Side-chain swaps in a minibinder modelled against RecX

The target was the regulatory protein RecX from Rikenellaceae, or possibly one domain of it.

Target sequence: MSASDTTSDVLFNRIAWLCSRREYCSRGVLDLLRRKGVTDEDAAAVLERLRSERYVDDARYARAFARDKAHLAGWGPRKISYVLASKGIPADVVRAALAEVEEGESARRMREVIQVKWRSVKAVTPFERRQKVLRFALSRGYDFEAVTEVLDSLEE

Starting binder sequence: EEPRNADGLTRAEEEAQQRRDAMEEAFWDFIDSLPPDSELGIRLGALSPEQYEAAYEAFFSGNEDALR

In silico complex, binder last:
């Protein structure tokens, strides 16, 4: 048994332990190993083993990320997609993850987020309040037409 | 509402995550600092992921008997 095999097992066990504490995507594992001075070749081999044993799974990562951000942070699908893409997750995987967020639940959360902001924003006129809340909601990645429908209902 | 970063975390949530990451890294560095032929270094170098979790908890809880 060579020393390089022992080193690979140690790296695998340490990353597998980290994966038991939170979800990692493939790029995140490669970045971590590079920071620890592991060569690109060795990091790729450790990552492939982690993936084959299901410790790392980009589709699972994307689904968990999308669910958490939609439910806990109130993010719309555009913002979730942008951030997942920035993490190196393929577009088809991102699309599948977003499809699992129920449209009805996403719409309900958008309404909640807008209503909270509507009540809290400081504004002198109703028009100013609408514009501030509109800008806020668009920054969260919500669709313009969907947001304006909610705002119209709040102004009645 | 408290600002959120690019990953959707508030400042407090980001700081908590950074603290957890730093503790995990400190444990990694502790294991690397052990003489490779020492009894503790050999034992901690051979741990399964589940055994790492127990050793990690013992290391930071101050239960050094669990590391022996």
């Amino acid at each position: 048994m060579s020393a390089s095999d022992t080193t690979s097992d140690v790296l695998f066990n340490r990353i597998a332990w980290l994966c038991s504490r939170r979800e990692y995507c493939s790029r995140g594992v490669l970045d971590l190993l590079r920071r620890k001075g592991v060569t690109d070749e060795d990091a790729a081999a450790v990552l492939e083993r982690l993936r084959s044993e299901r410790y790392v799974d980009d589709a699972r990562y994307a689904r968990a990320f999308a669910r958490d951000k939609a439910h806990l942070a109130g993010w719309g699908p555009r913002k979730i997609s942008y951030v997942l893409a920035s993490k190196g997750i393929p577009a088809d995987v991102v699309r599948a993850a977003l499809a699992e967020v129920e449209e009805g639940e996403s719409a309900r959360r958008m309404r909640e987020v807008i209503q909270v902001k509507w009540r809290s924003v400081k504004a002198v006129t109703p028009f100013e309040r609408r514009q501030k809340v509109l800008r806020f909601a668009l920054s969260r990645g919500y669709d313009f037409e969907a947001v304006t429908e909610v705002l119209d209902s709040l102004e009645e | 509402e408290e600002p959120r970063n690019a990953d959707g975390l508030t400042r407090a949530e980001e700081e908590a995550q950074q603290r957890r990451d730093a503790m995990e890294e400190a444990f990694w560095d502790f294991i690397d600092s052990l003489p490779p032929d020492s009894e503790l270094g050999i034992r901690l170098g051979a741990l399964s992921p589940e055994q790492y979790e127990a050793a990690y908890e013992a290391f930071f809880s101050g239960n050094e008997d669990a590391l022996r």

All structures and effects described here are computed predictions, and none has been checked by experiment.

Step 1 applied F30W to the starting design, which served as the first reference, and the predicted effect was negative. Phe30, in the binder's first helix, had no lasting contact with the target, yet with tryptophan there the complex could not be modelled reliably. No lost contact explains this, although the larger ring may have disturbed the binder's own packing.

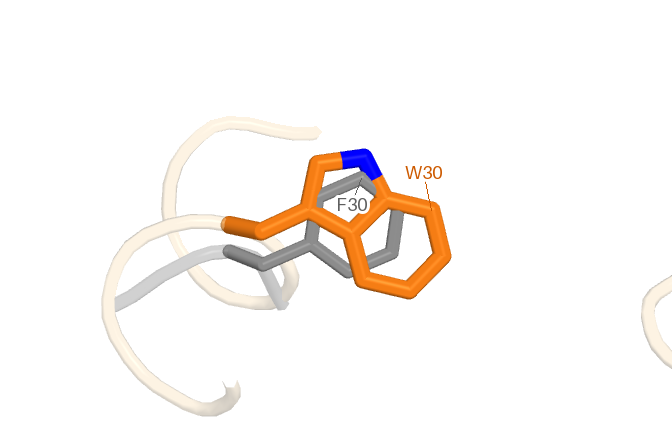
F30W laid onto the reference pose, with the old side chain gray and the new one orange; target residues, blue in these close-ups, are too distant to appear here. Each close-up shows one of several predicted models, with close polar atoms joined by dashes; the text follows the consensus of the predictions, so the two can differ.

With W28E in step 2, the modelled interface deteriorated sharply. Trp28, also in the first helix, had rested against the target's Leu11, Arg14, Ile15, Leu18, Leu32 and Lys36, and the glutamate variant had no dependable binding arrangement. Leucine, isoleucine and the long stems of arginine and lysine offer a largely nonpolar surface, which a small charged side chain probably could not cover as the indole ring had.

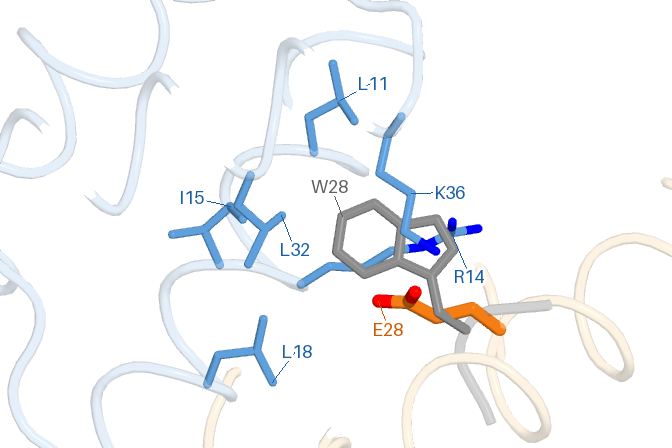
W28E overlaid on the reference pose, with target Leu11, Arg14, Ile15, Leu18, Leu32 and Lys36.

Step 3 combined E1P and R4K in the binder's N-terminal loop, and the variant was expected to be a much weaker binder. Glu1 had no persistent partner, whereas Arg4 lay against the target's Ala73. After the swaps, the binder's placement was uncertain. Lysine keeps the charge of arginine but lacks its flat guanidinium group, a difference whose cost could not be separated from that of the proline.

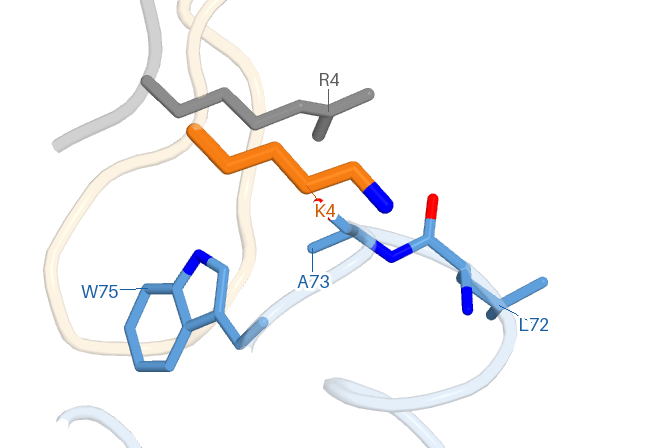
R4K overlaid on the reference pose, near target Leu72, Ala73 and Trp75.

Y56H, in step 4, had a strongly negative predicted effect. Tyr56, in the binder's third helix, had leaned on the target's Trp17 and Arg21, and histidine left no convincing model of the complex. A tyrosine ring suits both an indole and an arginine as neighbours, and the smaller, more polar imidazole presumably served them less well.

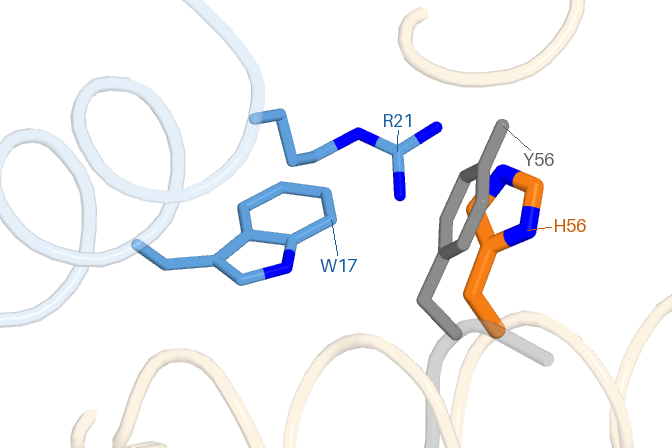
Y56H overlaid on the reference pose, beside target Trp17 and Arg21.

Step 5 paired D7E with S61A, and the modelled interface improved. In the N-terminal loop, Glu7 kept both interactions of Asp7, a backbone hydrogen bond to the target's Lys69 and a salt bridge with its Lys87. Position 61, in the third helix, had no regular target contact before or after. Glutamate's longer reach or alanine's preference for helices might have helped, but the contacts did not show which. The reference now carried both swaps.

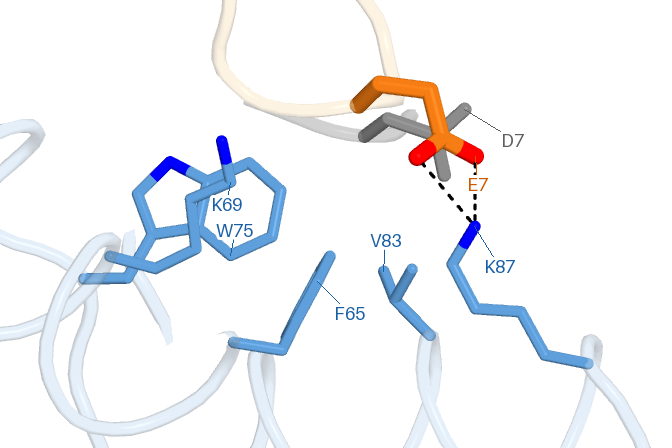
D7E among target Phe65, Lys69, Trp75, Val83 and Lys87.

In step 6, Y52D was expected to weaken binding greatly. Tyr52, in the third helix, had fitted against the target's Asn13, Arg14 and Trp17, and the aspartate variant could not be placed with confidence. Although an acid could in principle pair with Arg14, this position appeared to depend on the broad surface of a ring.

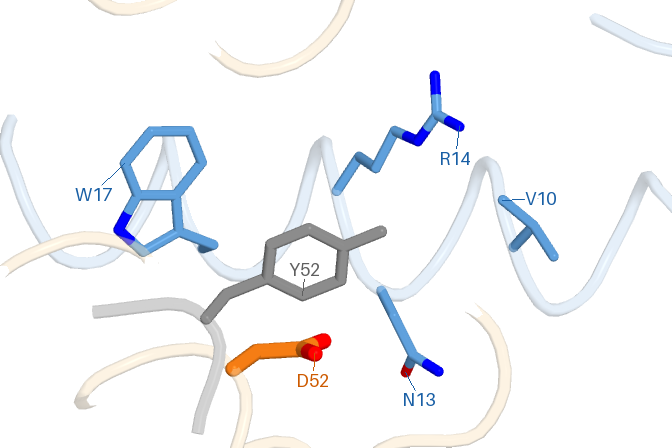
Y52D overlaid on the reference pose, with target Val10, Asn13, Arg14 and Trp17.

Step 7 introduced N5R and F27W, and the modelled interface deteriorated severely. The binder's loop residue Asn5 had only grazed the target's Trp75, while Phe27 in the first helix had sat against the target's Trp17. No reliable complex emerged with the two larger side chains. Crowding near Trp17 or added positive charge facing a basic target could have been responsible.

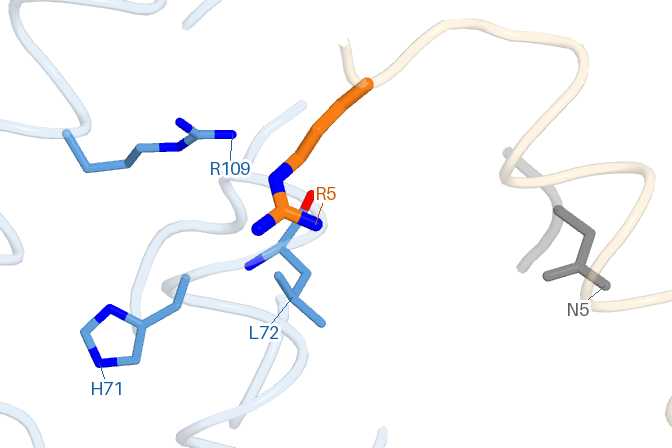
N5R overlaid on the reference pose, near target His71, Leu72 and Arg109.

The predicted effect of E1Q with D32H, in step 8, was strongly negative. In the current reference, the binder's Glu1 formed a salt bridge with the target's Arg140, and Asp32 in the first helix formed another with the target's Arg14. The variant lacked both acids and had no well-defined binding position. Lost charge pairing was a plausible cause, though neither swap was tested alone.

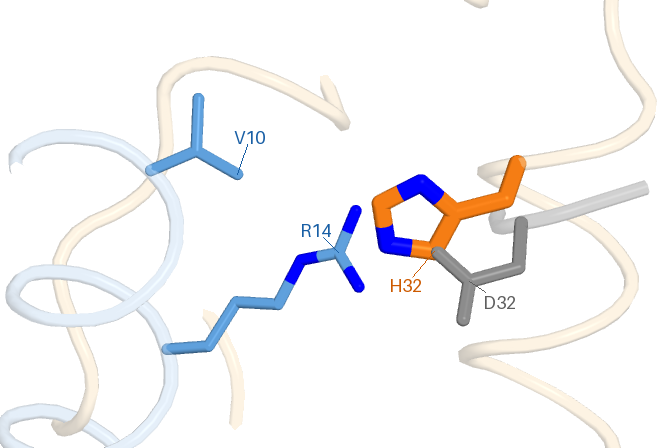
D32H overlaid on the reference pose, beside target Val10 and Arg14.

Step 9, D29W with Y56W, gave what was expected to be a far weaker binder. Asp29 in the first helix had paired with the target's Lys36, and Tyr56 had lain against the target's Trp17 and Arg21. With tryptophan at both positions, the modelled complex became unreliable. Either the missing salt bridge or a poor fit of the bulkier ring at position 56 could account for this.

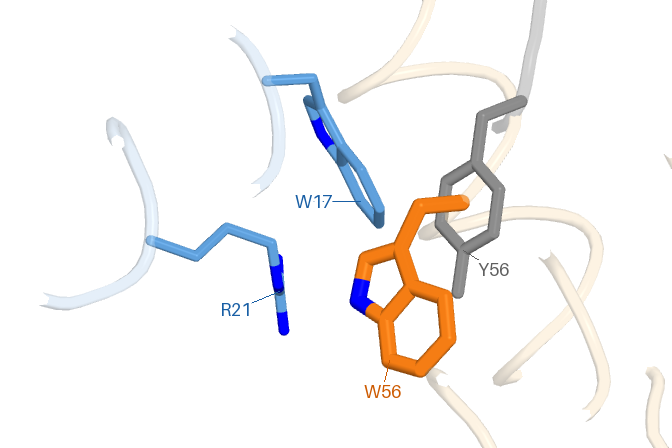
Y56W with target Trp17 and Arg21.

L47F, in step 10, left the modelled interface about as good as before. Leu47, in the loop preceding the binder's third helix, had made a backbone hydrogen bond to the target's Asn13, which Phe47 merely brushed. The salt bridge from binder Glu1 to target Arg140 also disappeared, suggesting that neither interaction was essential. The swap was not kept.

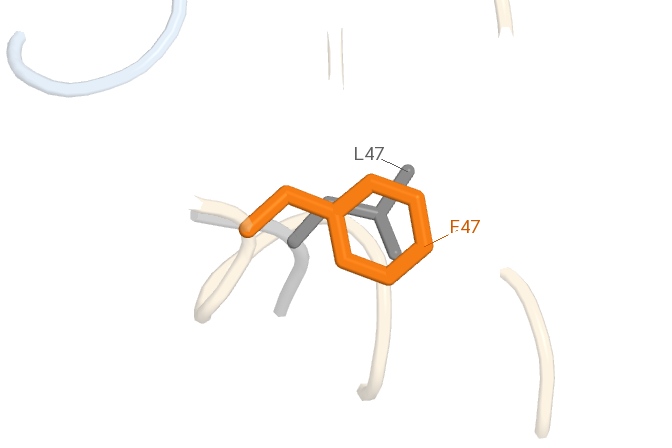
L47F, with no target residue near enough to be drawn.

Step 11 made the swap I31S, and the predicted effect was positive. Ile31 in the first helix had pressed against the target's Arg14, whereas serine scarcely reached it. Elsewhere, the binder's Glu53 gained packing against the target's Trp17, while binder Phe27 lost its packing with Trp17 and binder Tyr52 its packing with target Asn13. Removing a bulky branched side chain may have let the surfaces settle differently, though the contacts gave no clear reason for the gain. This variant became the reference.

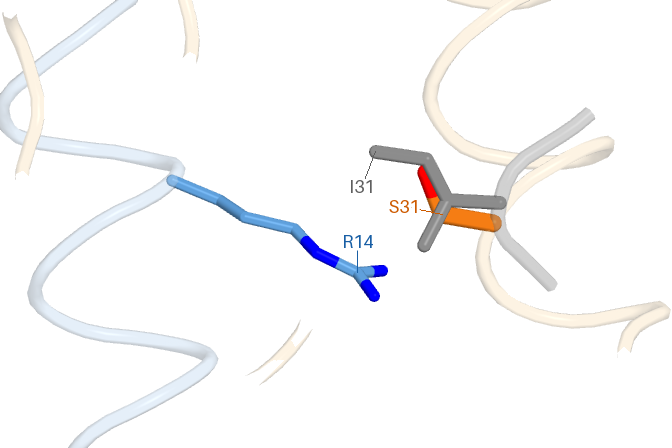
I31S next to target Arg14.

With E7Q and E53Q in step 12, the modelled interface deteriorated greatly. The binder's Gln7 kept the backbone hydrogen bond to the target's Lys69, but the salt bridge to target Lys87 became a hydrogen bond. In the third helix, Gln53 still packed against and hydrogen-bonded to the target's Trp17, while the salt bridge to target Arg21 likewise became a hydrogen bond. Because the side chains kept their size and partners, the result pointed to the value of negative charge at one or both positions.

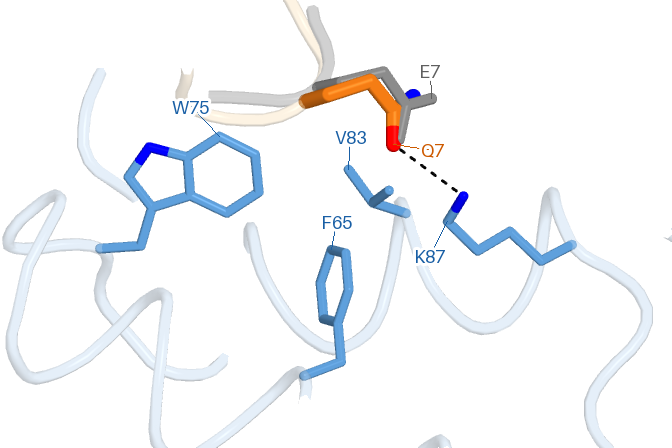
E7Q among target Phe65, Trp75, Val83 and Lys87.

In step 13, G45N produced what was expected to be a stronger binder. Gly45, in the binder's second helix, had made only glancing contact with the target's Val10. Asparagine packed against that valine and added a hydrogen bond to the target's Arg14. A short polar side chain thus seemed to make use of space that glycine had left empty, and the swap was carried into the reference.

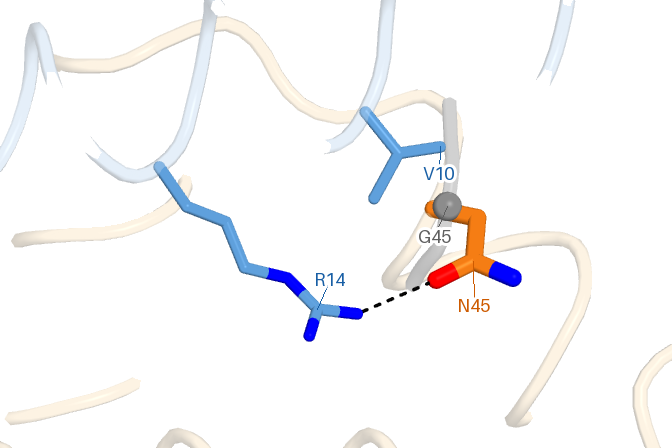
G45N with target Val10 and Arg14.

Step 14 joined L47M with E53L, and the predicted effect was very negative. The binder's Leu47 by then only skimmed the target's Asn13, but Glu53 packed against and hydrogen-bonded to the target's Trp17 and formed a salt bridge with its Arg21. No trustworthy complex was obtained. Leucine can make neither polar interaction, and position 47 had tolerated phenylalanine, so E53L was the likelier cause, although it was not isolated.

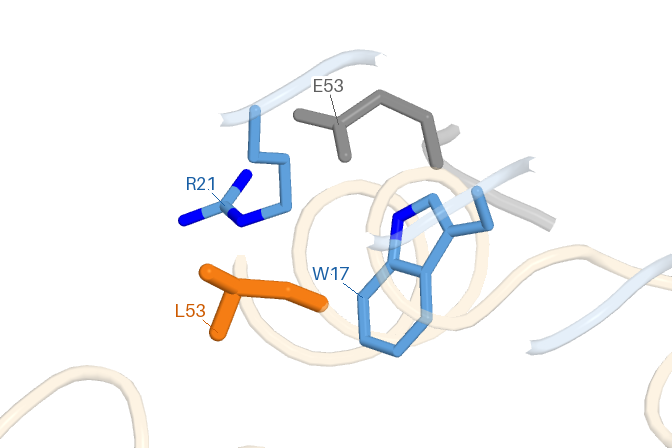
E53L overlaid on the reference pose, beside target Trp17 and Arg21.

After E7R in step 15, the modelled interface deteriorated. The binder's Glu7 had engaged the target's Lys69 and Lys87, but Arg7 held no consistent contact, and binder Arg4 also came away from target Ala73. Placing a positive charge where an acid had faced lysine probably loosened this part of the loop from the target.

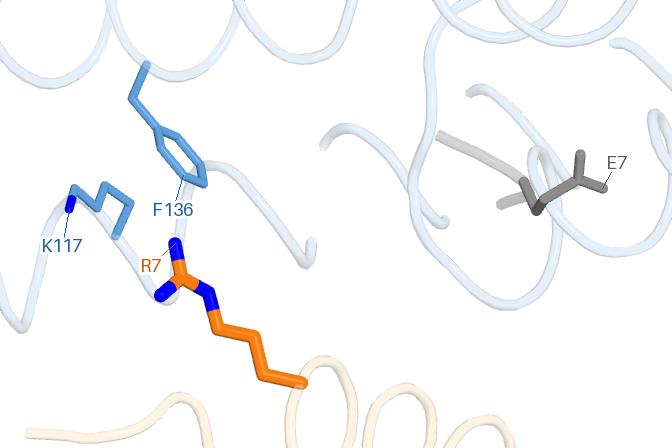
E7R with the old binder laid onto the new pose, near target Lys117 and Phe136.

The predicted effect of E39P, in step 16, was neutral. Position 39, in the binder's second helix, had no sustained target contact as either glutamate or proline. Proline often disrupts helices, but it brought no evident cost or benefit here, and the reference stayed unchanged.

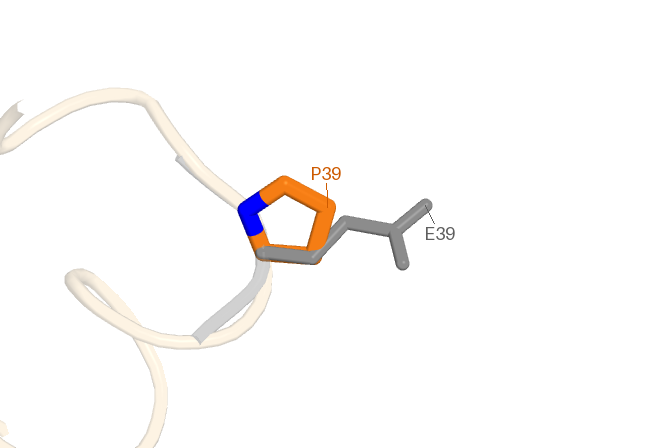
E39P, with no target residue close enough to be shown.

Step 17 tested E24Q, which was expected to make a much weaker binder. Glu24 in the first helix had nestled against the target's Trp17, Leu18 and Arg21 and formed a salt bridge with that arginine. With glutamine, the binder had no secure placement. Since the two side chains are nearly identical in shape, this single swap strongly suggested that the charge was needed.

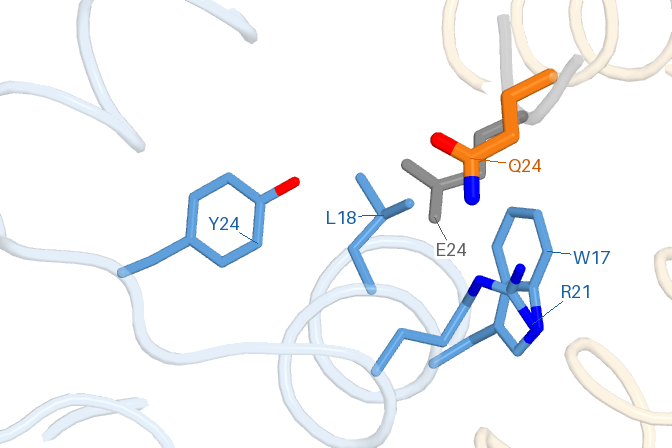
E24Q overlaid on the reference pose, with target Trp17, Leu18, Arg21 and Tyr24.

A46S, in step 18, left the modelled interface essentially unchanged. Although it followed Asn45 in the binder's second helix, position 46 had no stable target contact with either side chain. The added hydroxyl apparently found no target partner, and the swap was not retained.

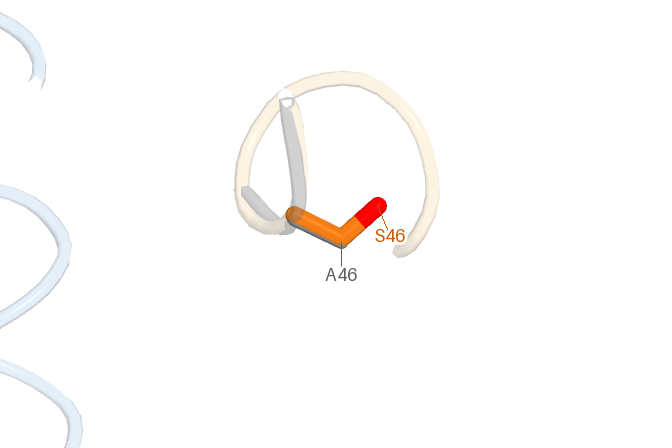
A46S, with no target residue within drawing range.

Step 19 combined D32F with E53V, and the predicted effect was heavily negative. The binder's Asp32 had paired with the target's Arg14, and Glu53 had engaged the target's Trp17 and Arg21. The variant gave no credible complex. Nonpolar side chains seemed poor substitutes for acids facing arginine, in keeping with the other variants at these positions, though the share of each swap remained unknown.

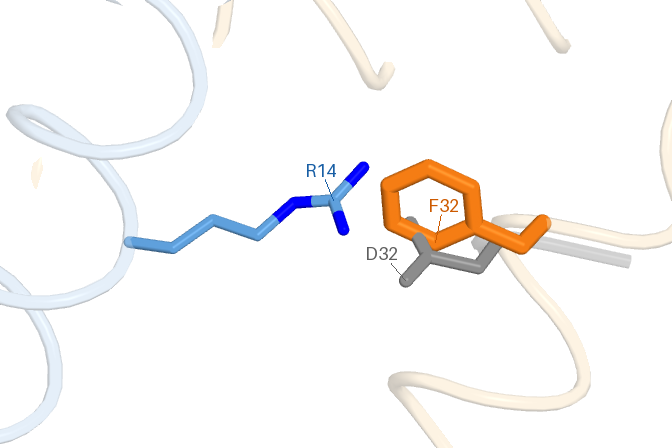
D32F overlaid on the reference pose, next to target Arg14.

The best design overall was the reference established in step 13, carrying D7E, I31S, G45N and S61A. It was expected to be a much stronger binder than the starting design, and its interface was modelled with confidence.

Final binder sequence: EEPRNAEGLTRAEEEAQQRRDAMEEAFWDFSDSLPPDSELGIRLNALSPEQYEAAYEAFFAGNEDALR

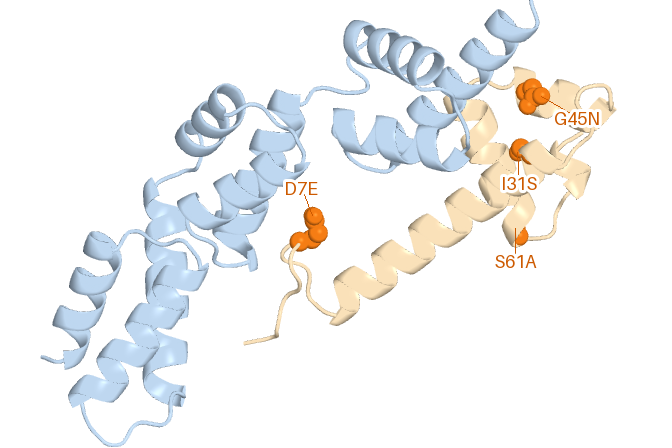
The whole final complex, with the target pale blue, the binder pale orange and the side chains that differ from the start as orange spheres.

Taken together, the predictions favored aromatic side chains on the target's nonpolar surface and acids opposite its basic residues. The binder's Trp28 covered the patch around target Leu11, Ile15, Leu18 and Leu32, while binder Pro49, Tyr52 and Tyr56 gathered around target Trp17. Among the acids, the evidence was clearest for binder Glu24, facing target Arg21, and was supportive for binder Glu7, facing target Lys87. The binder's Asp29, Asp32 and Glu53, opposite target Lys36, Arg14 and Arg21 respectively, also appeared worth keeping, but were changed only alongside other residues. Binder Asp21 and Glu25 paired with target Arg22 and Lys36 and were never varied.

Around the target's Arg14, the models preferred a small serine at binder position 31 and a hydrogen-bonding asparagine at position 45. They were indifferent to the single swaps tried at binder positions 39, 46 and 47. They disfavored replacing the interface aromatics with smaller polar residues, neutralizing or reversing the acids that faced the target's Arg21 and Lys87, and enlarging the binder's Phe30 to tryptophan.